Side-chain replacements in a minibinder against an Arenimonas UPF0102 protein

The surface this binder covers on GCM10010960_09650, a UPF0102 protein from Arenimonas, is mostly helical, with some loop residues alongside. It presents arginines and lysines among nonpolar and uncharged polar side chains.

The target sequence is: MAEDAALAFLTARGLTLLERNARFSVGELDLILLHGDTLVFAEVRQRKSEAFGGAAQSIDARKRRKCALAAQCWLKRNPRFADASCRFDAVLLTGTEDDWRIEWIQGAFVFEDVF

The starting binder, 85 residues long, is: SEQAMKAAIKESADDFAEDLLDALQLVKDAKTEEDRQFGVNIFKLIAKFSERVLLNDVRQHPASKGIFDDIMAFKDRVWEKVKAQ

In silico complex, binder last:
Amino acid sequence: MAEDAALAFLTARGLTLLERNARFSVGELDLILLHGDTLVFAEVRQRKSEAFGGAAQSIDARKRRKCALAAQCWLKRNPRFADASCRFDAVLLTGTEDDWRIEWIQGAFVFEDVF
Amino acid sequence: SEQAMKAAIKESADDFAEDLLDALQLVKDAKTEEDRQFGVNIFKLIAKFSERVLLNDVRQHPASKGIFDDIMAFKDRVWEKVKAQ
Repeated sequence: MAEDAALAFLTARGLTLLERNARFSVGELDLILLHGDTLVFAEVRQRKSEAFGGAAQSIDARKRRKCALAAQCWLKRNPRFADASCRFDAVLLTGTEDDWRIEWIQGAFVFEDVF
Repeated sequence: SEQAMKAAIKESADDFAEDLLDALQLVKDAKTEEDRQFGVNIFKLIAKFSERVLLNDVRQHPASKGIFDDIMAFKDRVWEKVKAQ
């Protein structure tokens, strides 16, 4: 539900979906997309309200690490993207399936922020 | 508090231990030598990063030295299993 809404939101803004729910032993990736020439790994988060802005907006250090490791695994499997610029986005959803408020944080982190 | 900080460091070390085992699984699941070497490189990345993080913790909280020593010994044991693949 939230992931479908996040995908619809991103595709409406010109991103092209490459893969969903890629799983590896070291981590998982929710959405993998192209935004122009940039490869985007988007993490989808649902939260109760925007009143928890700081805590609700953070992706903890371990989650960032696991996303980055999974992205490396994905890139190994998809060598045509070896030279692509990469970024990690967060899509935060508040509300219900008919009334999502969506915050899109482009470049929430990059590989260099993790290791 | 000192107790809360030591508990957080222990949780971080346990998370790294799990990550090292996940990297071992990448190596075990590899079907080619290229994939195997990739998994080995992932293990080395995790090991190097965890050492740097936990050494910094020891500098700030010397009572956490035992946690650091335990995870480094664990990393060495997992590394032997990685090499055996």

The binder meets the target with its first and second helices. Each variant is made from, and compared with, the best design so far, which we call the template. Every structure and every effect on binding here is a computed estimate, presumably a sensible one, and none has been measured.

1. What happens when we change I to R at position 42, in the binder's second helix? The variant comes out far behind in the prediction. In the template, I42 rests against target L69 and Q72, whereas with arginine the binder cannot be placed reliably on the target. A long, charged side chain is probably a poor neighbor for that leucine.

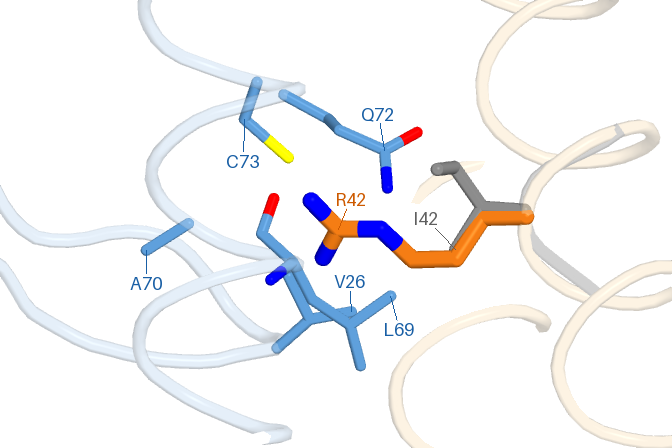
I to R at position 42, overlaid on the template's pose near target V26, L69, Q72 and C73, with the old side chain gray, the new one orange and target residues blue. Only one of the repeated predictions is pictured each time, with dashes for its possible hydrogen bonds; some don't hold up in repeat predictions, and the text doesn't count them.

2. How about I to P at position 42? This is computed to be strongly unfavorable, and again no trustworthy complex emerges. Proline lacks the amide hydrogen needed for a helical hydrogen bond, so it may distort the second helix as well as giving up isoleucine's fit against target L69.

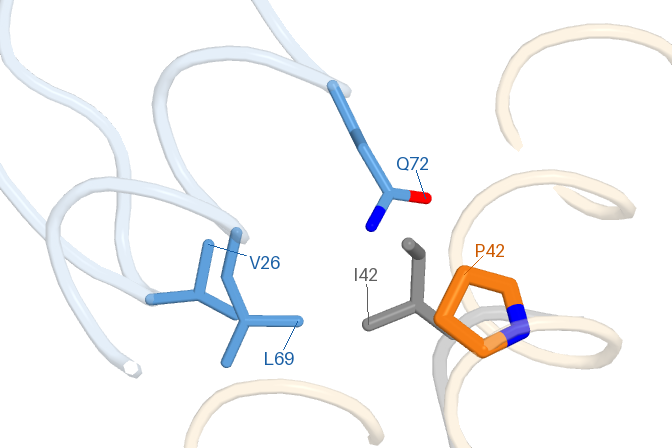
I to P at position 42, overlaid on the template's pose, with target V26, L69 and Q72.

3. What does D to G at position 19, in the first helix, do? The calculation heavily disfavors it. Binder D19 forms salt bridges with target R62, R65 and K66, and without it the binding arrangement becomes uncertain. Glycine offers this positive cluster no opposite charge, and its flexibility may also loosen the helix.

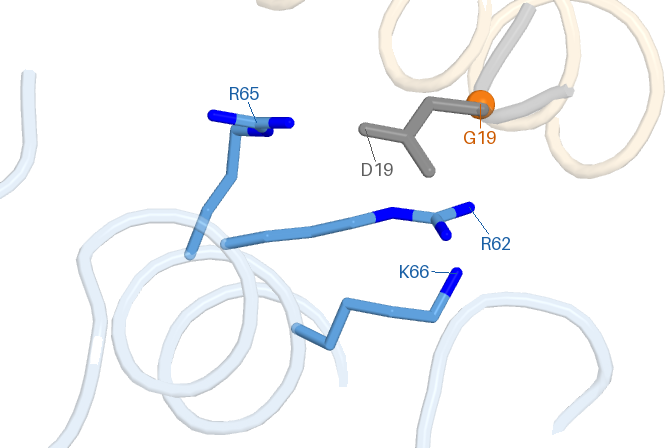
D to G at position 19, set on the template's pose, with target R62, R65 and K66.

4. Further along that helix, how does Q to F at position 25 fare? It is far inferior by the score. The binder's glutamine lies against S25 in a target loop, while the phenylalanine variant has no dependable placement. A rigid ring plausibly suits this small polar neighbor less well than a flexible amide does.

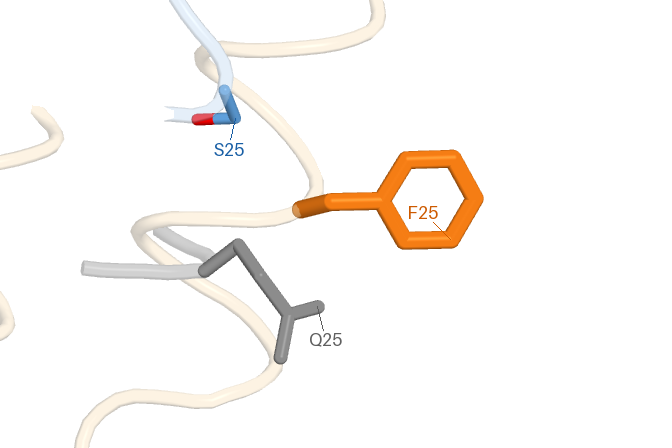
Q to F at binder position 25, beside target S25.

5. What should we expect from F to I at position 16, also in the first helix? The prediction puts it a long way behind. Binder F16 leans on target R65, and with isoleucine no convincing complex is found. An aromatic ring can give arginine a broad, flat surface to lie against, which a shorter, branched side chain presumably cannot match.

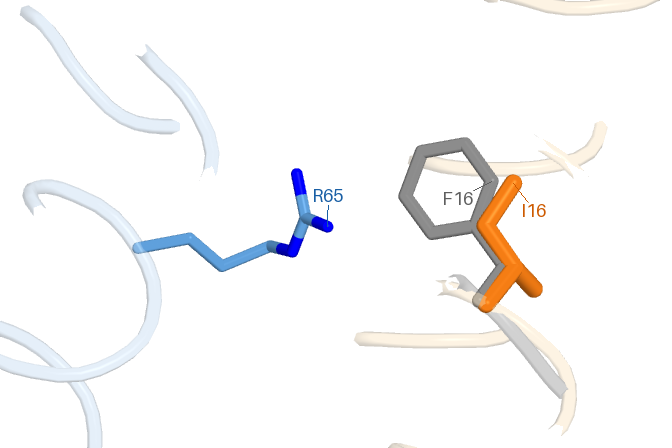
F to I at position 16, superimposed on the template's pose, with target R65.

6. Turning to the binder's third helix, what comes of M to E at position 72? The replacement is computed to be unfavorable. Neither side chain touches the target consistently, yet binder D19 loses its salt bridge to target R65, and binder I42 loses contact with target Q72. No direct contact explains this; a change in how the binder's helices sit together is one possibility.

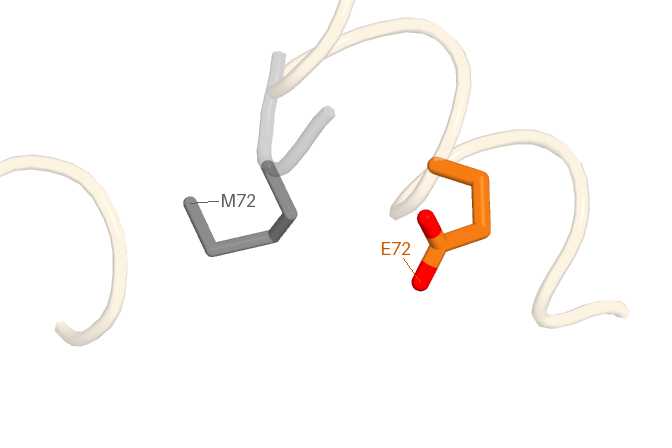
M to E at binder position 72, with the old binder laid onto the new pose and no target residue near enough to draw.

7. Back in the second helix, where does I to F at position 46 land? It lands far behind the template in the prediction. Binder I46 sits against target L69, but with phenylalanine the binder's position is left in doubt. Both side chains are nonpolar, so the ring's size or shape is the likely difficulty.

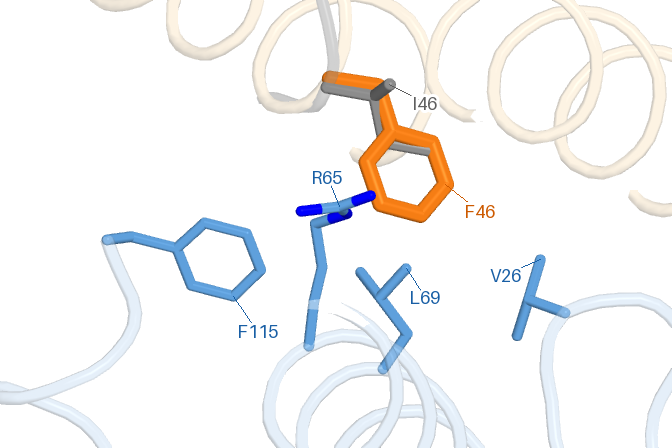
I to F at position 46, overlaid on the template's pose, with target V26, R65, L69 and F115.

8. What if we change L to S at position 26, in the first helix? The variant is strongly disfavored by the calculation. The binder's leucine covers target V26 and C73, and the serine variant yields no reliable bound structure. Serine is probably too small and too polar to cover that hydrophobic patch.

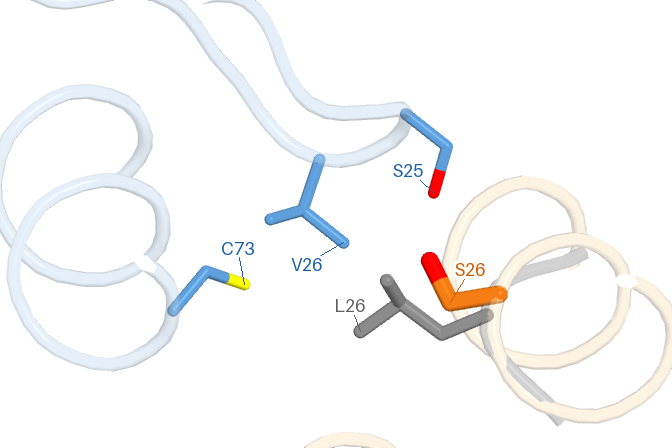
L to S at binder position 26, set on the template's pose, with target S25, V26 and C73.

9. And Q to Y at position 25? By the score, it is much inferior. The contact between binder Q25 and target S25 gives way to a complex that cannot be modelled with confidence. Tyrosine fares like phenylalanine despite its hydroxyl, which suggests that the bulky ring is the trouble in both.

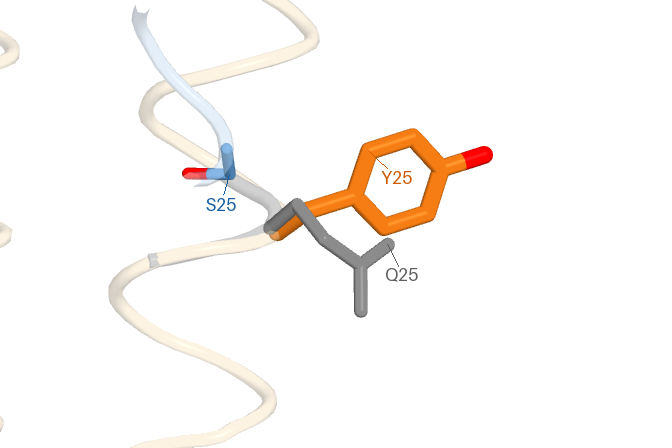
Q to Y at binder position 25, beside target S25.

10. How does the first helix take D to L at position 22? The variant comes out behind in the prediction. Leucine still touches target S25 and V26, but lacks the aspartate residue's backbone hydrogen bond to S25 and its salt bridge to K66. Binder E18 and D19 also lose their bridges to target R62, and binder Q25 parts from target S25. A new hydrogen bond from binder R52 to the backbone of target V114 apparently does not compensate, and the starting design remains the template.

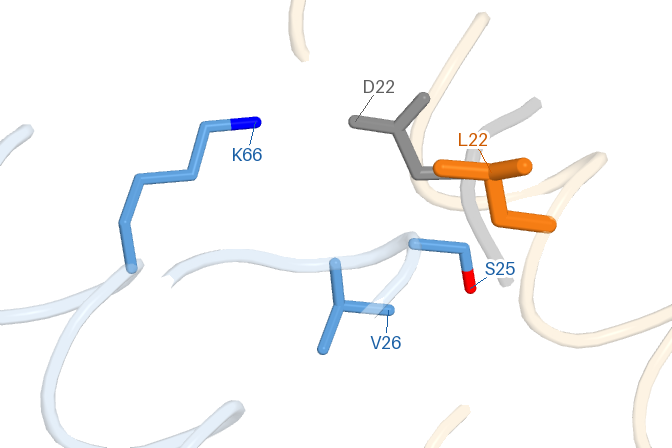
D to L at position 22, with target S25, V26 and K66.

11. What follows from E to S at position 34, early in the second helix? This replacement is computed to be favorable, and the variant becomes the template. Glutamate lies along target K76 and forms a salt bridge with it, whereas serine makes a hydrogen bond to the same lysine. Because binder D35 already pairs with K76, a small neutral partner may serve better than another negative charge next door.

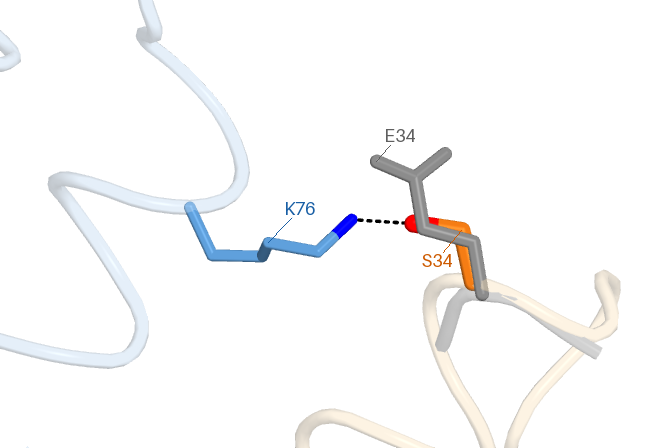
E to S at position 34, with target K76.

12. Later in the same helix, what is the effect of F to W at position 49? The variant is superior by the score, so W49 is carried forward with S34. Phenylalanine touches target R65 and F115; tryptophan keeps those neighbors and also reaches L69 and V114. The wider coverage of nonpolar surface seems to outweigh the loss of the salt bridge between binder D19 and target R65.

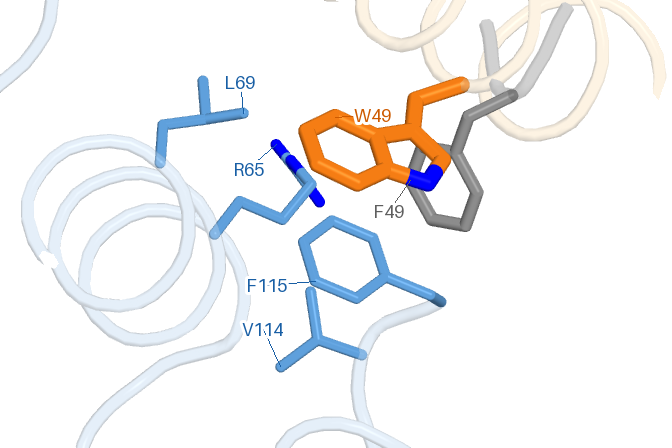
F to W at position 49, with target R65, L69, V114 and F115.

13. What do we get from D to G at position 22? The calculation favors it, and G22 joins the template. Going into this comparison, binder D22 touches target S25 and V26 but no longer bridges to K66. Glycine gives up that packing and keeps the backbone hydrogen bond to S25, while binder D19 loses its bridge to target R62. These losses do not explain the gain, though having no side chain may let the helix sit more comfortably against the loop.

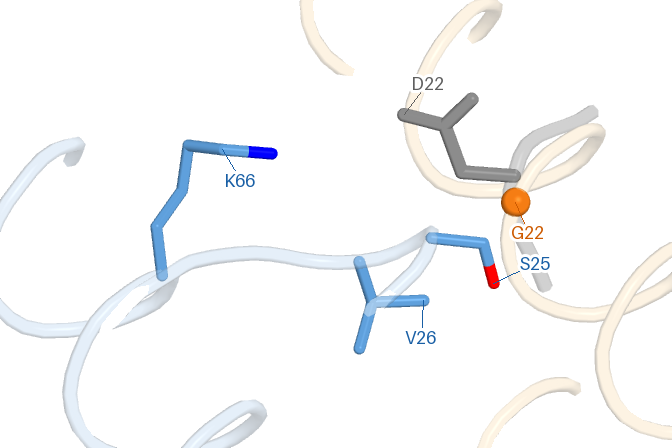
D to G at position 22, with target S25, V26 and K66.

14. Suppose we now change G to H at position 22: what then? The variant falls far behind in the prediction, and glycine stays. Histidine presses against target S25 and hydrogen bonds to its backbone, and binder D15 gains a salt bridge to target K66. However, binder Q25 loses touch with target S25, and binder L26 with target V26 and C73. As with leucine here, a bulky side chain appears to make its own contacts at its neighbors' expense.

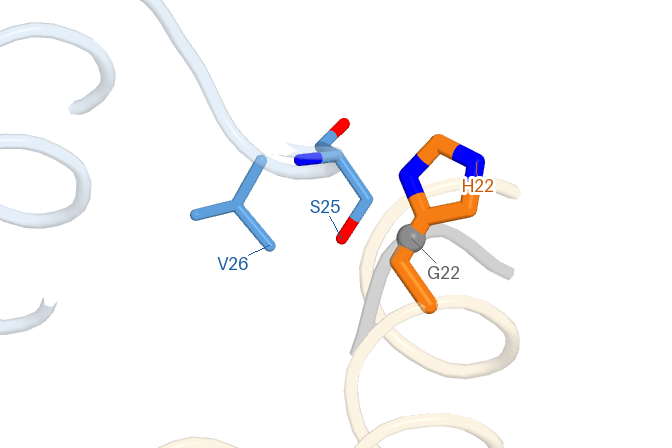
G to H at position 22, with target S25 and V26.

15. How does I to Y at position 46 compare with the template? It is computed to be very unfavorable. Tyrosine meets target L69 as isoleucine does, and binder D19 even regains its bridge to target R62, so the contacts leave the result unexplained. Taken with the phenylalanine variant, it suggests that this site accommodates aromatic rings poorly.

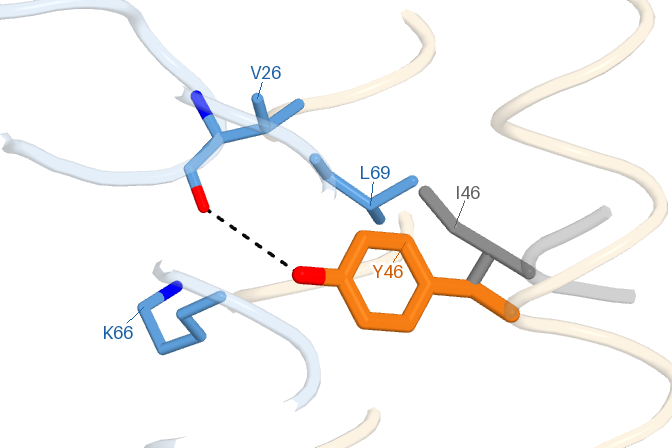
I to Y at position 46, with target V26, K66 and L69.

16. What about D to E at position 15, in the first helix? The two designs are about level by the score, and the template keeps D15. Either acid lies against target R62 and forms a salt bridge with it, so the charge may matter more than the length. Binder D19 recovers its bridge to R62, with no evident predicted benefit.

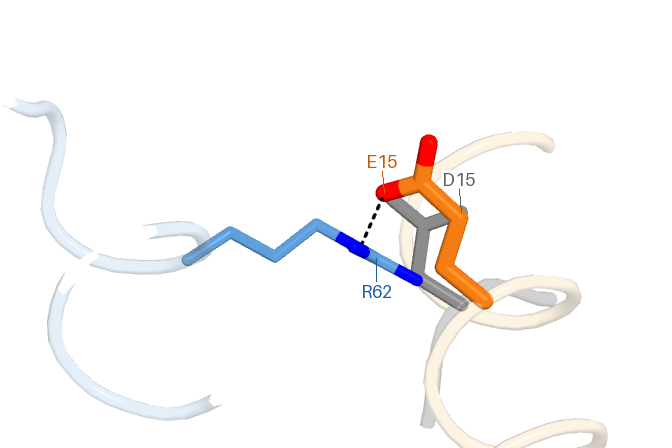
D to E at position 15, with target R62.

The best design overall is variant 13, which combines E to S at position 34, F to W at position 49 and D to G at position 22. It comes out far ahead of the starting design in the prediction, and its interface is modelled with confidence.

Its sequence is: SEQAMKAAIKESADDFAEDLLGALQLVKDAKTESDRQFGVNIFKLIAKWSERVLLNDVRQHPASKGIFDDIMAFKDRVWEKVKAQ

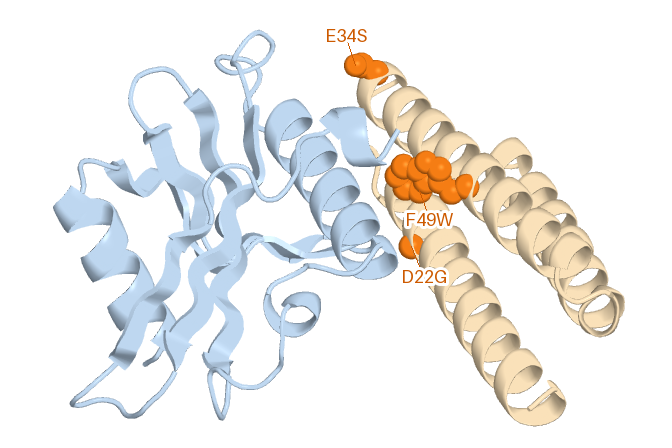
The whole final complex, with the target pale blue, the binder pale orange and the side chains that differ from the start as orange spheres.

So what does this target want from a binder? The predictions favor a nonpolar center with side chains of the appropriate shape: binder L26 over target V26 and C73, and binder I42 and I46 against target L69. They favor aromatic rings beside target R65, with phenylalanine at binder position 16 and tryptophan at 49, where the larger ring also spans target L69, V114 and F115. Binder F38, against target Q72, C73 and K76, and binder L45, against target F115, extend this surface, although no variant tests them.

Around that center, the favored design sets acids opposite the target's positive charges: binder D19 at K66, D15 and E18 at R62, and D35 at K76. Either acid serves at position 15, while at 34 serine is preferred to glutamate. Facing target S25, the predictions favor glycine at binder position 22 and glutamine at 25.

They disfavor leucine or histidine at binder position 22, phenylalanine or tyrosine at 25 and 46, and arginine or proline at 42. They also weigh against giving up the ring at 16, the acid at 19 or the leucine at 26, and against glutamate at 72, even though that position makes no lasting contact with the target.